Client: The target is the ribosomal silencing factor RsfS from Atribacterota: MNPKEKCLIVLEVADEKKMQDVVVLDLRNVFPVADYWIIGSAATFIQTKAIAEEIKKTLDSYSVQPFHIEGFDAGEWILMDYGDVIVHIFREEERQYYQLEKLWRNALLVYSKELQVNKFNEID

The starting antibody Fv is: VH: QVQLQESGPGLVKPSQTLSLTCSFSGFSLNTFFLAVGWIRQPSGKGLEWLAYINWADEKYYNPSLKSRLTISKDTSKNQVSLKITSVTAADTAVYFCARRKLYKFDYWGQGTLVTVSS VL: DIQMTQSTSSLSASVGDRVTITCRASQRIDIFLAWYQQKPGKAVKLLIYYVRLLQSGVPSRFSGSGSGTDYTLTISSLQQEDFATYFCQQSYSDAWTFGQGTKLEIK

Predicted complex (target, then binder):
């Protein structure tokens, strides 16, 4: 499964689980470790855990496993490492504190529902 | 509640222009990375995609029909229109409009029959 | 264009049967496959997208599988309302195409 397909599946789960402020950043020209970051938030750590569990369950059905998951027990900032795609699920308070998307200002914004951006056709 | 409804002339003479209108509710083309497209089905046959128009007014056409098709939108009226020029009997079909969300047509109208006949 | 082939045009079955409908693409389409249900005079209904994800409101008796070029729609226990025509569709290329349809009829 290529990274675009992983992003599309994660975005469908994010929409179903009401994940908020979801963005996808293209890091291919900025950072060699991962191709894409998906960043979103939820109001509670119960909801962040539920989102992470559903993402894992859904990608498992395509035989796609994460290399590791960090921060799940606390649920304040969950990182799901799929190699070429990294999923960041924040509780809202922690997203404001870390402001992770500001660290990658040179990254290309591929998707944002809030900013009305969808460039998936351009990342083939 | 997302709904789409097609309207068209019912009967069109050969060589004329077929004009179709899709009226929709429950969403706007300004707000959701959405598009509205047209699909047709001749009697007893499969589905053929014709065109779609997205929120950014970008227009995409089936290459086999592109020279005969014009799609447009009126966002303030929640309408999308399709014109097919120089129609023949091969254009007789049920015409559907549908909402495109990313890589799927998630909501469809019930279709309108257009017959091309002398 | 990518051709989508549903080799079976018509299928007879009884309520309670397990039914499988197949679809083959002329090239690899990966996850970009959807299934639709059509009944005469009604709006077409999206059932499954990305091979196996159920659209909201679709009963869990519907499932999808496949990869590469070969895909299947399965109805685990056929109900009266499931007698319809079923189409597969690829969204891999810019020119989306549909299978010819498989009509599911009461036996």
């Amino acid at each position: 499964m290529n990274p675009k397909e992983k992003c599309l599946i994660v975005l469908e789960v994010a929409d179903e689980k009401k994940m908020q402020d979801v963005v996808v950043l293209d890091l291919r020209n900025v950072f060699p470790v991962a191709d894409y970051w998906i960043i979103g938030s939820a109001a509670t750590f119960i909801q962040t855990k539920a989102i992470a569990e559903e993402i894992k369950k859904t990608l498992d059905s395509y035989s796609v496993q994460p290399f590791h998951i960090e921060g799940f027990d606390a649920g304040e900032w969950i990182l799901m490492d799929y190699g070429d795609v990294i999923v960041h699920i924040f509780r809202e308070e922690e997203r404001q504190y870390y402001q992770l998307e500001k660290l990658w200002r040179n990254a290309l914004l591929v998707y944002s529902k809030e900013l009305q951006v969808n460039k998936f056709n351009e990342i083939d | 509640q997302v709904q789409l409804q097609e309207s068209g002339p019912g009967l069109v003479k050969p060589s004329q222009t077929l004009s179709l209108t899709c009226s929709f509710s429950g969403f706007s083309l300004n707000t959701f990375f959405l598009a509205v497209g047209w699909i047709r089905q001749p009697s007893g046959k499969g589905l053929e995609w014709l065109a779609y128009i997205n929120w950014a007014d970008e227009k995409y056409y089936n290459p086999s029909l592109k020279s005969r098709l014009t799609i447009s939108k009126d966002t303030s009226k929640n309408q999308v229109s399709l014109k097919i020029t120089s129609v023949t009997a091969a254009d007789t079909a049920v015409y559907f409009c549908a909402r495109r969300k990313l890589y799927k047509f998630d909501y469809w109208g019930q279709g309108t029959l257009v017959t091309v006949s002398s | 264009d990518i051709q989508m082939t549903q080799s079976t045009s018509s299928l007879s079955a009884s309520v309670g049967d397990r039914v499988t409908i197949t679809c083959r693409a002329s090239q690899r389409i990966d996850i970009f496959l959807a299934w639709y249900q059509q009944k005469p005079g009604k709006a077409v209904k999206l059932l499954i997208y990305y091979v196996r994800l159920l659209q909201s409101g679709v009963p869990s008796r519907f499932s999808g599988s496949g990869s590469g070029t070969d895909y299947t729609l399965t109805i685990s226990s056929l109900q009266q309302e499931d007698f319809a025509t079923y189409f597969c569709q690829q969204s891999y290329s810019d020119a989306w195409t549909f299978g010819q349809g498989t009509k599911l009829e009461i036996k």

Consultant: All structures and binding effects discussed here are predicted rather than measured.

Client: The first round is VH K101Y, numbering sequentially along each chain. Lys101, in CDR-H3, forms a salt bridge with target Asp15. Is the variant predicted to be the better binder?

Consultant: No, it is predicted to be far worse, so the starting design remains the current lead. The variant has no reliable pose, but a bulky neutral ring probably cannot replace a positive charge beside this acidic site.

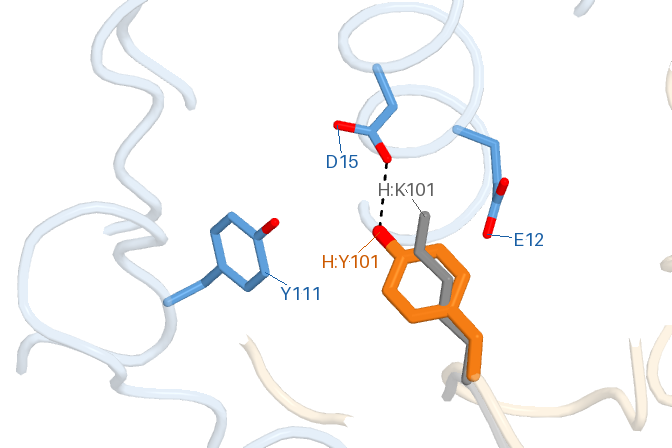
VH K101Y, with the old side chain gray, the new one orange, and target Glu12, Asp15 and Tyr111 blue. These views use one predicted model apiece and draw its polar contacts as dashes; some don't hold up in repeat predictions, and the text doesn't count them.

Client: In CDR-L2, VL Arg52 hydrogen-bonds to the backbone of target Ser61 and rests against Ser61 and Tyr62. What's the binding verdict on R52S?

Consultant: Unfavorable: weaker binding is predicted. Serine's placement is uncertain, though it is likely too short to reach what arginine does.

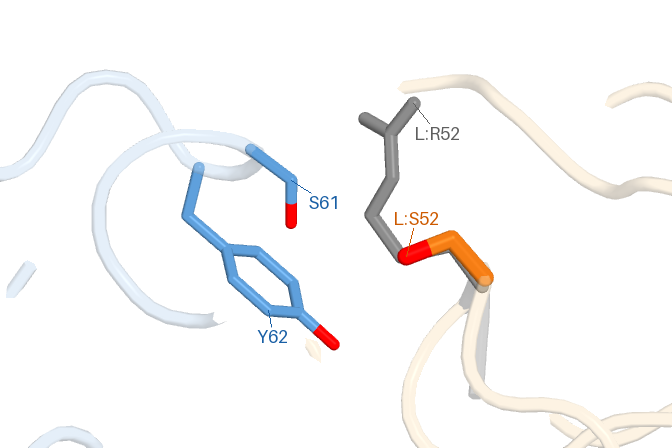
VL R52S beside target Ser61 and Tyr62.

Client: Its neighbor, VL Leu53, also leans on target Tyr62. Is the L53R variant a stronger binder?

Consultant: No, it is modelled as a weaker one. No dependable pose emerges, but a compact hydrophobic side chain may suit that ring better than a long, charged one.

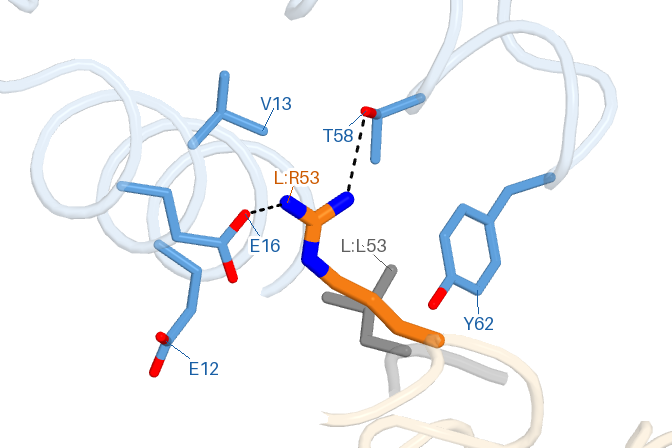
VL L53R with target Glu12, Val13, Glu16, Thr58 and Tyr62.

Client: VL Tyr50, in CDR-L2, packs against target Leu8 and Glu12, and its backbone hydrogen-bonds to target Tyr62. If we make Y50H, do we lose affinity?

Consultant: Yes, predicted affinity falls sharply. The new contacts cannot be assigned with confidence; histidine's smaller, more polar ring presumably covers this helix surface less well.

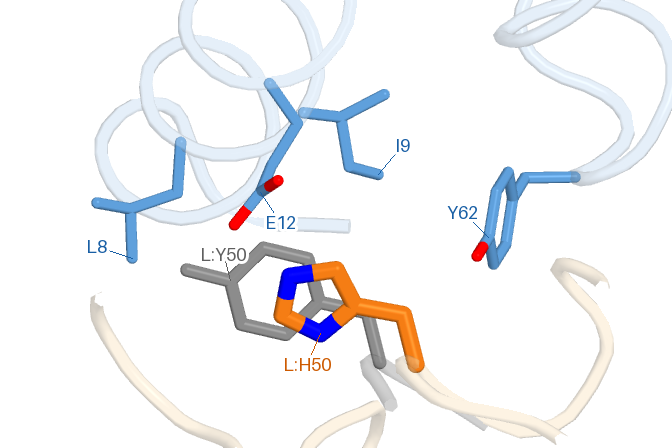
VL Y50H among target Leu8, Ile9, Glu12 and Tyr62.

Client: VL aside, CDR-H3 has VH Leu102, which only grazes target Glu12 and Asn118. Would L102R be preferred over the current lead?

Consultant: Yes, it is predicted to bind far better, and it becomes the current lead. Arg102 forms salt bridges with target Glu12 and Asp15 and a hydrogen bond with Tyr111. The two acids lie about a helical turn apart, and arginine's broad, positive tip probably succeeds by engaging both, as leucine cannot.

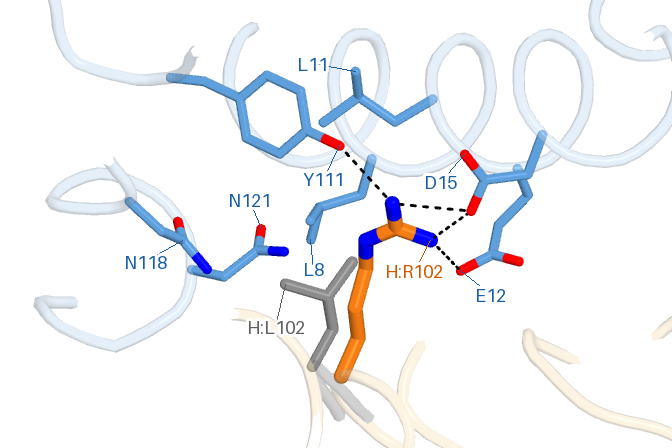
VH L102R with nearby target residues, including Glu12, Asp15, Tyr111 and Asn118.

Client: In the same loop, VH Lys104 makes a salt bridge with target Glu12. Is binding lost with K104R?

Consultant: No, a gain is predicted, and the current lead now carries VH L102R+K104R. Arg104 keeps the bridge to Glu12, while VH Lys101 loses its bridge to target Asp15. Arginine may meet the carboxylate with better geometry, but the contacts alone don't explain the gain.

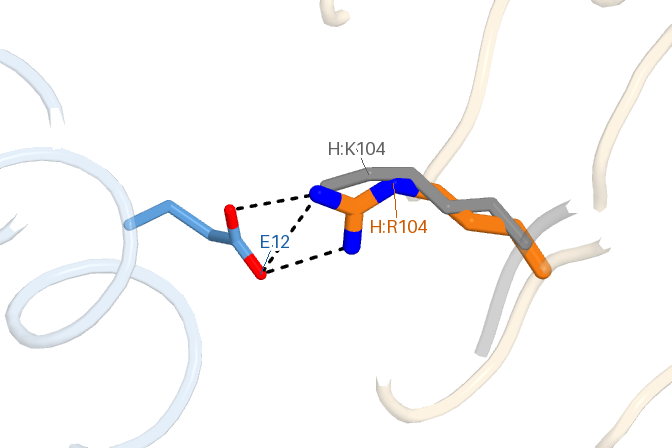
VH K104R beside target Glu12.

Client: VL Ile31, in CDR-L1, sits against target Glu5 and Ile9, with a hydrogen bond from its backbone to Glu5. Is I31R predicted to be the better binder?

Consultant: No, it is predicted to be much worse. It has no trustworthy pose. Although Glu5 offers an opposite charge, the spot next to Ile9 seems to need a snug hydrophobic side chain.

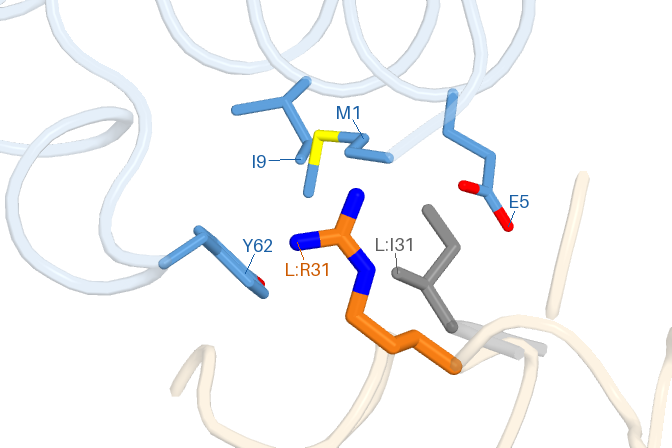
VL I31R laid onto the earlier design's pose, with target Met1, Glu5, Ile9 and Tyr62.

Client: In the current lead, VH Lys101 only brushes target Asp15. What's the binding verdict on K101R?

Consultant: Indifferent: no real change is predicted, so lysine stays. Arg101 makes a salt bridge with Asp15, while VL Asp30 loses its packing against target Glu5. With VH Arg102 already engaging Asp15, another bridge may add little.

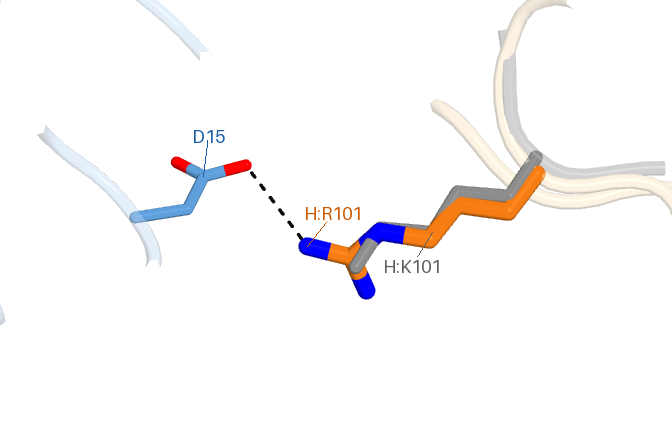
VH K101R beside target Asp15.

Client: Back to VL Ile31, with its packing against target Glu5 and Ile9 and its backbone hydrogen bond. Is the I31G variant a stronger binder?

Consultant: No, it is expected to be far weaker. Its pose is unresolved, but glycine removes the side chain and may loosen the loop. Taken with I31R, this suggests that isoleucine's shape and hydrophobicity matter.

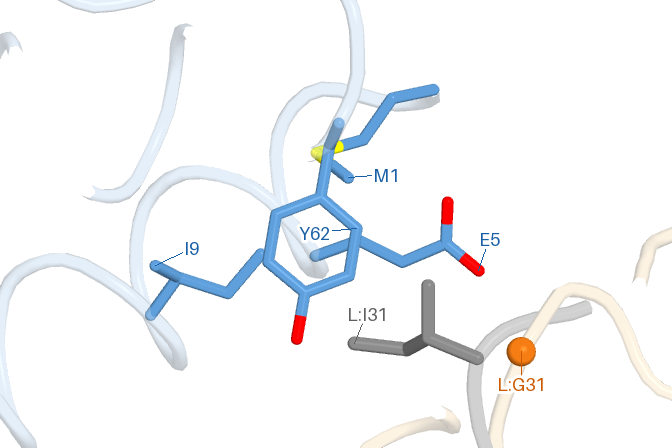
VL I31G laid onto the earlier design's pose, with target Met1, Glu5, Ile9 and Tyr62.

Client: VH Thr31, in CDR-H1, has no consistent contact with the target. If we make T31S, do we lose affinity?

Consultant: No, predicted affinity is about the same, and the current lead stands. Serine makes no lasting contact either, which probably explains the tolerance. The backbone hydrogen bond from VL Ile31 to target Glu5 drops out without apparent cost.

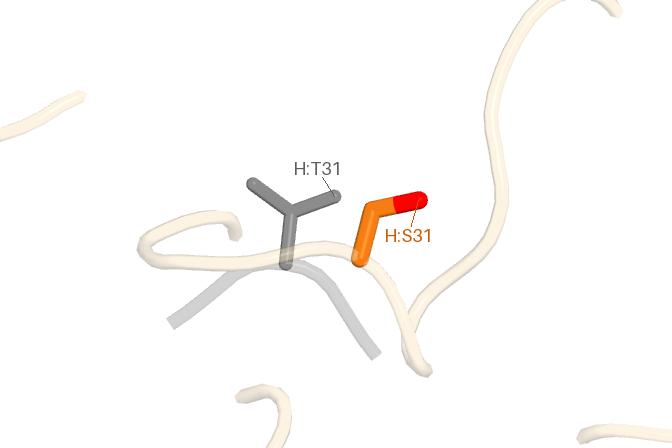
VH T31S, with no target residue close enough to draw.

Client: VH Arg104 holds its salt bridge to target Glu12. Would R104H be preferred over the current lead?

Consultant: No, the current lead is predicted to bind far better. His104 scarcely reaches Glu12, and VL Phe32 comes away from target Glu5. VH Lys101 gains bridges to target Glu12 and Asp15, yet these don't compensate. Position 104 apparently needs a long, positive side chain, and histidine is shorter and mostly neutral.

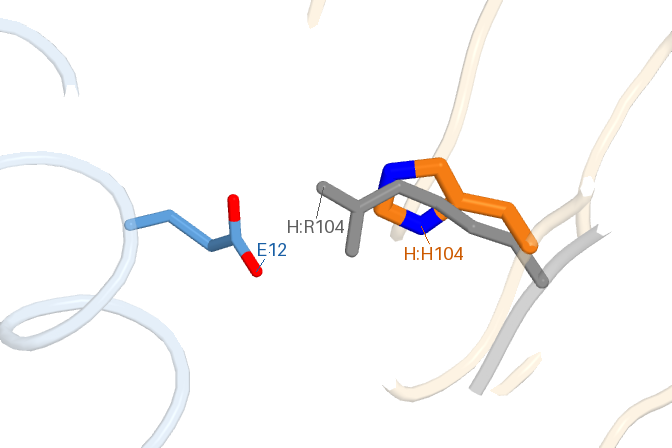
VH R104H beside target Glu12.

Client: VL Asp30, in CDR-L1, lies against target Glu5, putting two negative charges close together. Is binding lost with D30P?

Consultant: Yes, predicted binding declines. Pro30 hardly contacts Glu5. The repulsion is gone, but lost packing or proline's constraint on the backbone may outweigh that relief.

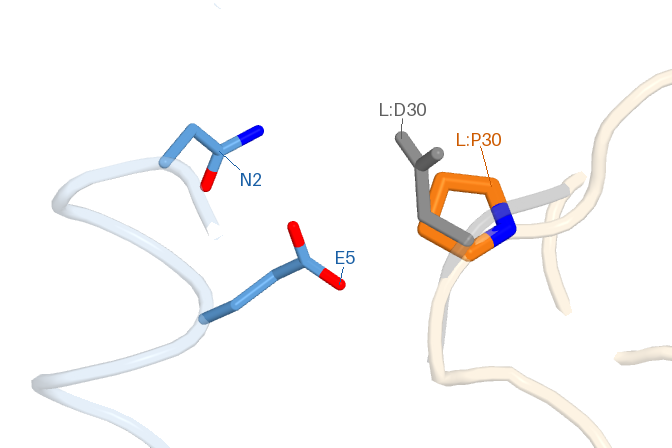
VL D30P near target Asn2 and Glu5.

Client: VL Leu53 still rests on target Tyr62. Is L53Y predicted to be the better binder?

Consultant: No, it is predicted to be far worse. Tyr53 touches target Met1, Ile9 and Tyr62 and hydrogen-bonds to Glu5, but the pose shifts. Although VH gains contacts with target Glu12, Asp15 and Asn118, VH Phe32 leaves target Ser112 and VH Tyr103 leaves target Leu8. The larger ring probably earns its contacts at the expense of the overall fit.

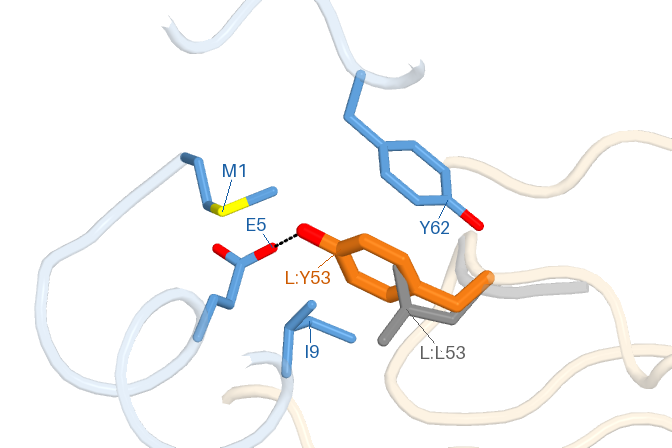
VL L53Y, with the old binder laid onto the new pose, near target Met1, Glu5, Ile9 and Tyr62.

Client: VH Phe33, in CDR-H1, only skims target Tyr111, Lys113 and Asn118. What's the binding verdict on F33E?

Consultant: Favorable: stronger binding is predicted, making VH F33E+L102R+K104R the current lead. Glu33 hydrogen-bonds to target Tyr111 and Asn118 and packs against Tyr111. VH Arg102 also settles against target Glu12, while VL Phe32 loses its contact with target Glu5. The hydrogen bonds likely outweigh the cost of placing glutamate near target Asp15.

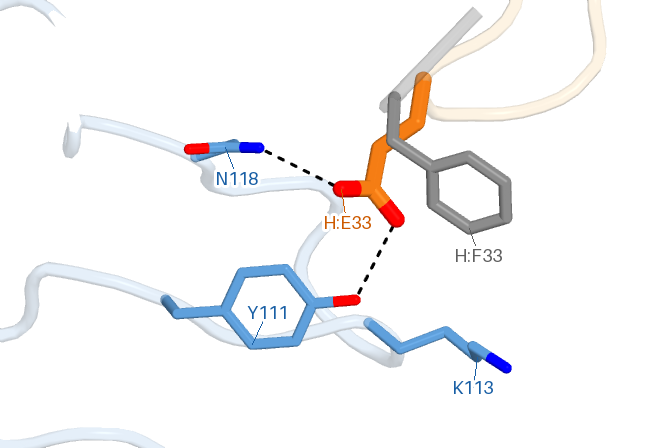
VH F33E with target Tyr111, Lys113 and Asn118.

Client: VL Tyr49, a framework residue, lies against target Glu12. Is the Y49S variant a stronger binder?

Consultant: No, it is modelled to bind about as well, so tyrosine stays. Ser49 just grazes target Tyr62. VL Tyr50 trades packing against target Leu8 for Ile9 and gains a hydrogen bond to Glu12, while VL Ile31 loses its backbone bond to target Glu5. Tyr50's adjustment may make up for the missing ring.

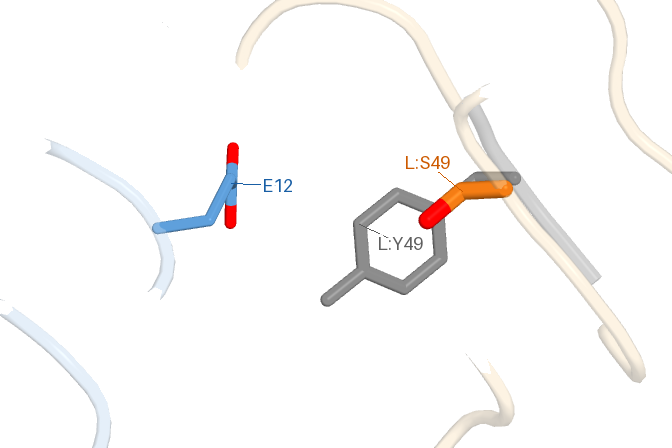
VL Y49S near target Glu12.

Client: VL Asp30 still presses against the like-charged target Glu5. If we make D30Y, do we lose affinity?

Consultant: No, computed affinity holds about level, and the mutation isn't carried forward. Tyr30 keeps the packing against Glu5 without the repulsion. Together with D30P, this suggests that contact or backbone freedom matters more here than charge.

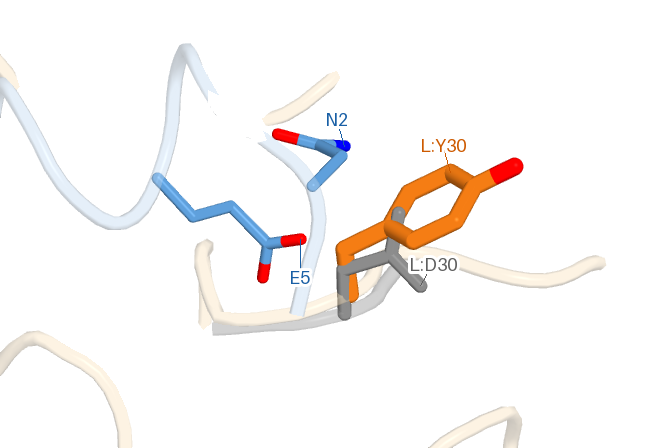
VL D30Y near target Asn2 and Glu5.

Client: VH Arg102 packs against target Glu12, bridges Glu12 and Asp15, and hydrogen-bonds to Tyr111. Would R102Y be preferred over the current lead?

Consultant: No, the current lead is predicted to bind better. Tyr102 keeps only the bond to Tyr111. VH Glu33 loses its hold on target Tyr111, moves clear of Asp15 and packs against Asn118. VH Lys101 bridges to target Asp15 and VL Tyr49 hydrogen-bonds to target Glu12, but these apparently cannot replace one arginine engaging both acids.

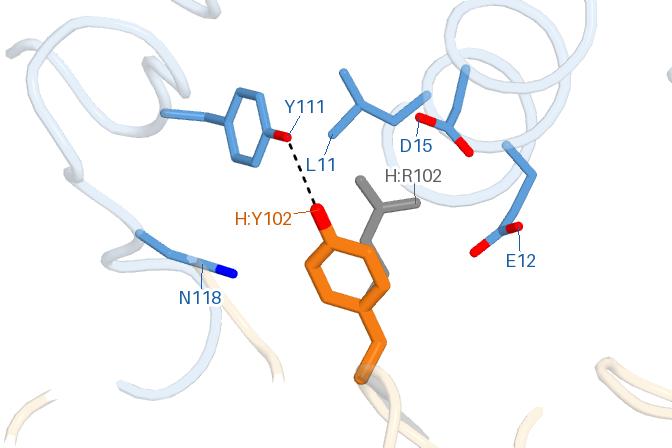
VH R102Y with target Leu11, Glu12, Asp15, Tyr111 and Asn118.

Client: Which design is best overall?

Consultant: VH F33E+L102R+K104R, with VL unchanged. It is predicted to bind far better than the start, and its interface is modelled with confidence.

Its sequence is: VH: QVQLQESGPGLVKPSQTLSLTCSFSGFSLNTFELAVGWIRQPSGKGLEWLAYINWADEKYYNPSLKSRLTISKDTSKNQVSLKITSVTAADTAVYFCARRKRYRFDYWGQGTLVTVSS VL: DIQMTQSTSSLSASVGDRVTITCRASQRIDIFLAWYQQKPGKAVKLLIYYVRLLQSGVPSRFSGSGSGTDYTLTISSLQQEDFATYFCQQSYSDAWTFGQGTKLEIK

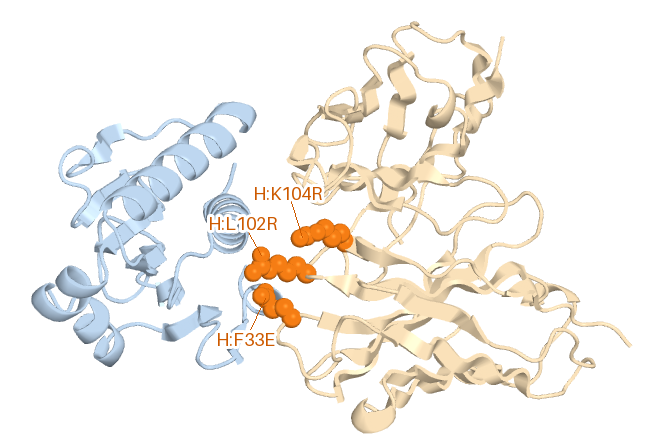
The whole final complex, with the target pale blue, the binder pale orange, and the side chains changed by VH F33E+L102R+K104R as orange spheres.

Client: So what does this target want from a binder?

Consultant: The predictions favor long, positive side chains in CDR-H3 facing target Glu12 and Asp15: arginine at VH 102 and 104, and lysine or arginine at VH 101. They also favor glutamate at VH 33 for hydrogen bonds to target Tyr111 and Asn118. Alongside, VH Phe32 lies across the target surface around Tyr111 and Val117, and VH Tyr103 meets target Leu8 and Asn121, though no round tests either ring.

In VL, they favor close packing: Ile31 against target Glu5 and Ile9, Tyr50 against target Leu8 and Glu12, Leu53 against target Tyr62, and Arg52 reaching the backbone of target Ser61. Serine is tolerated at VH 31 and VL 49, as is tyrosine at VL 30.

They disfavor trading the CDR-H3 charges for tyrosine or histidine, shrinking VL 50 or 52, enlarging VL 53, placing arginine or glycine at VL 31, and placing proline at VL 30. Extra contacts alone are no promise of better predicted binding, especially when they disturb the pose.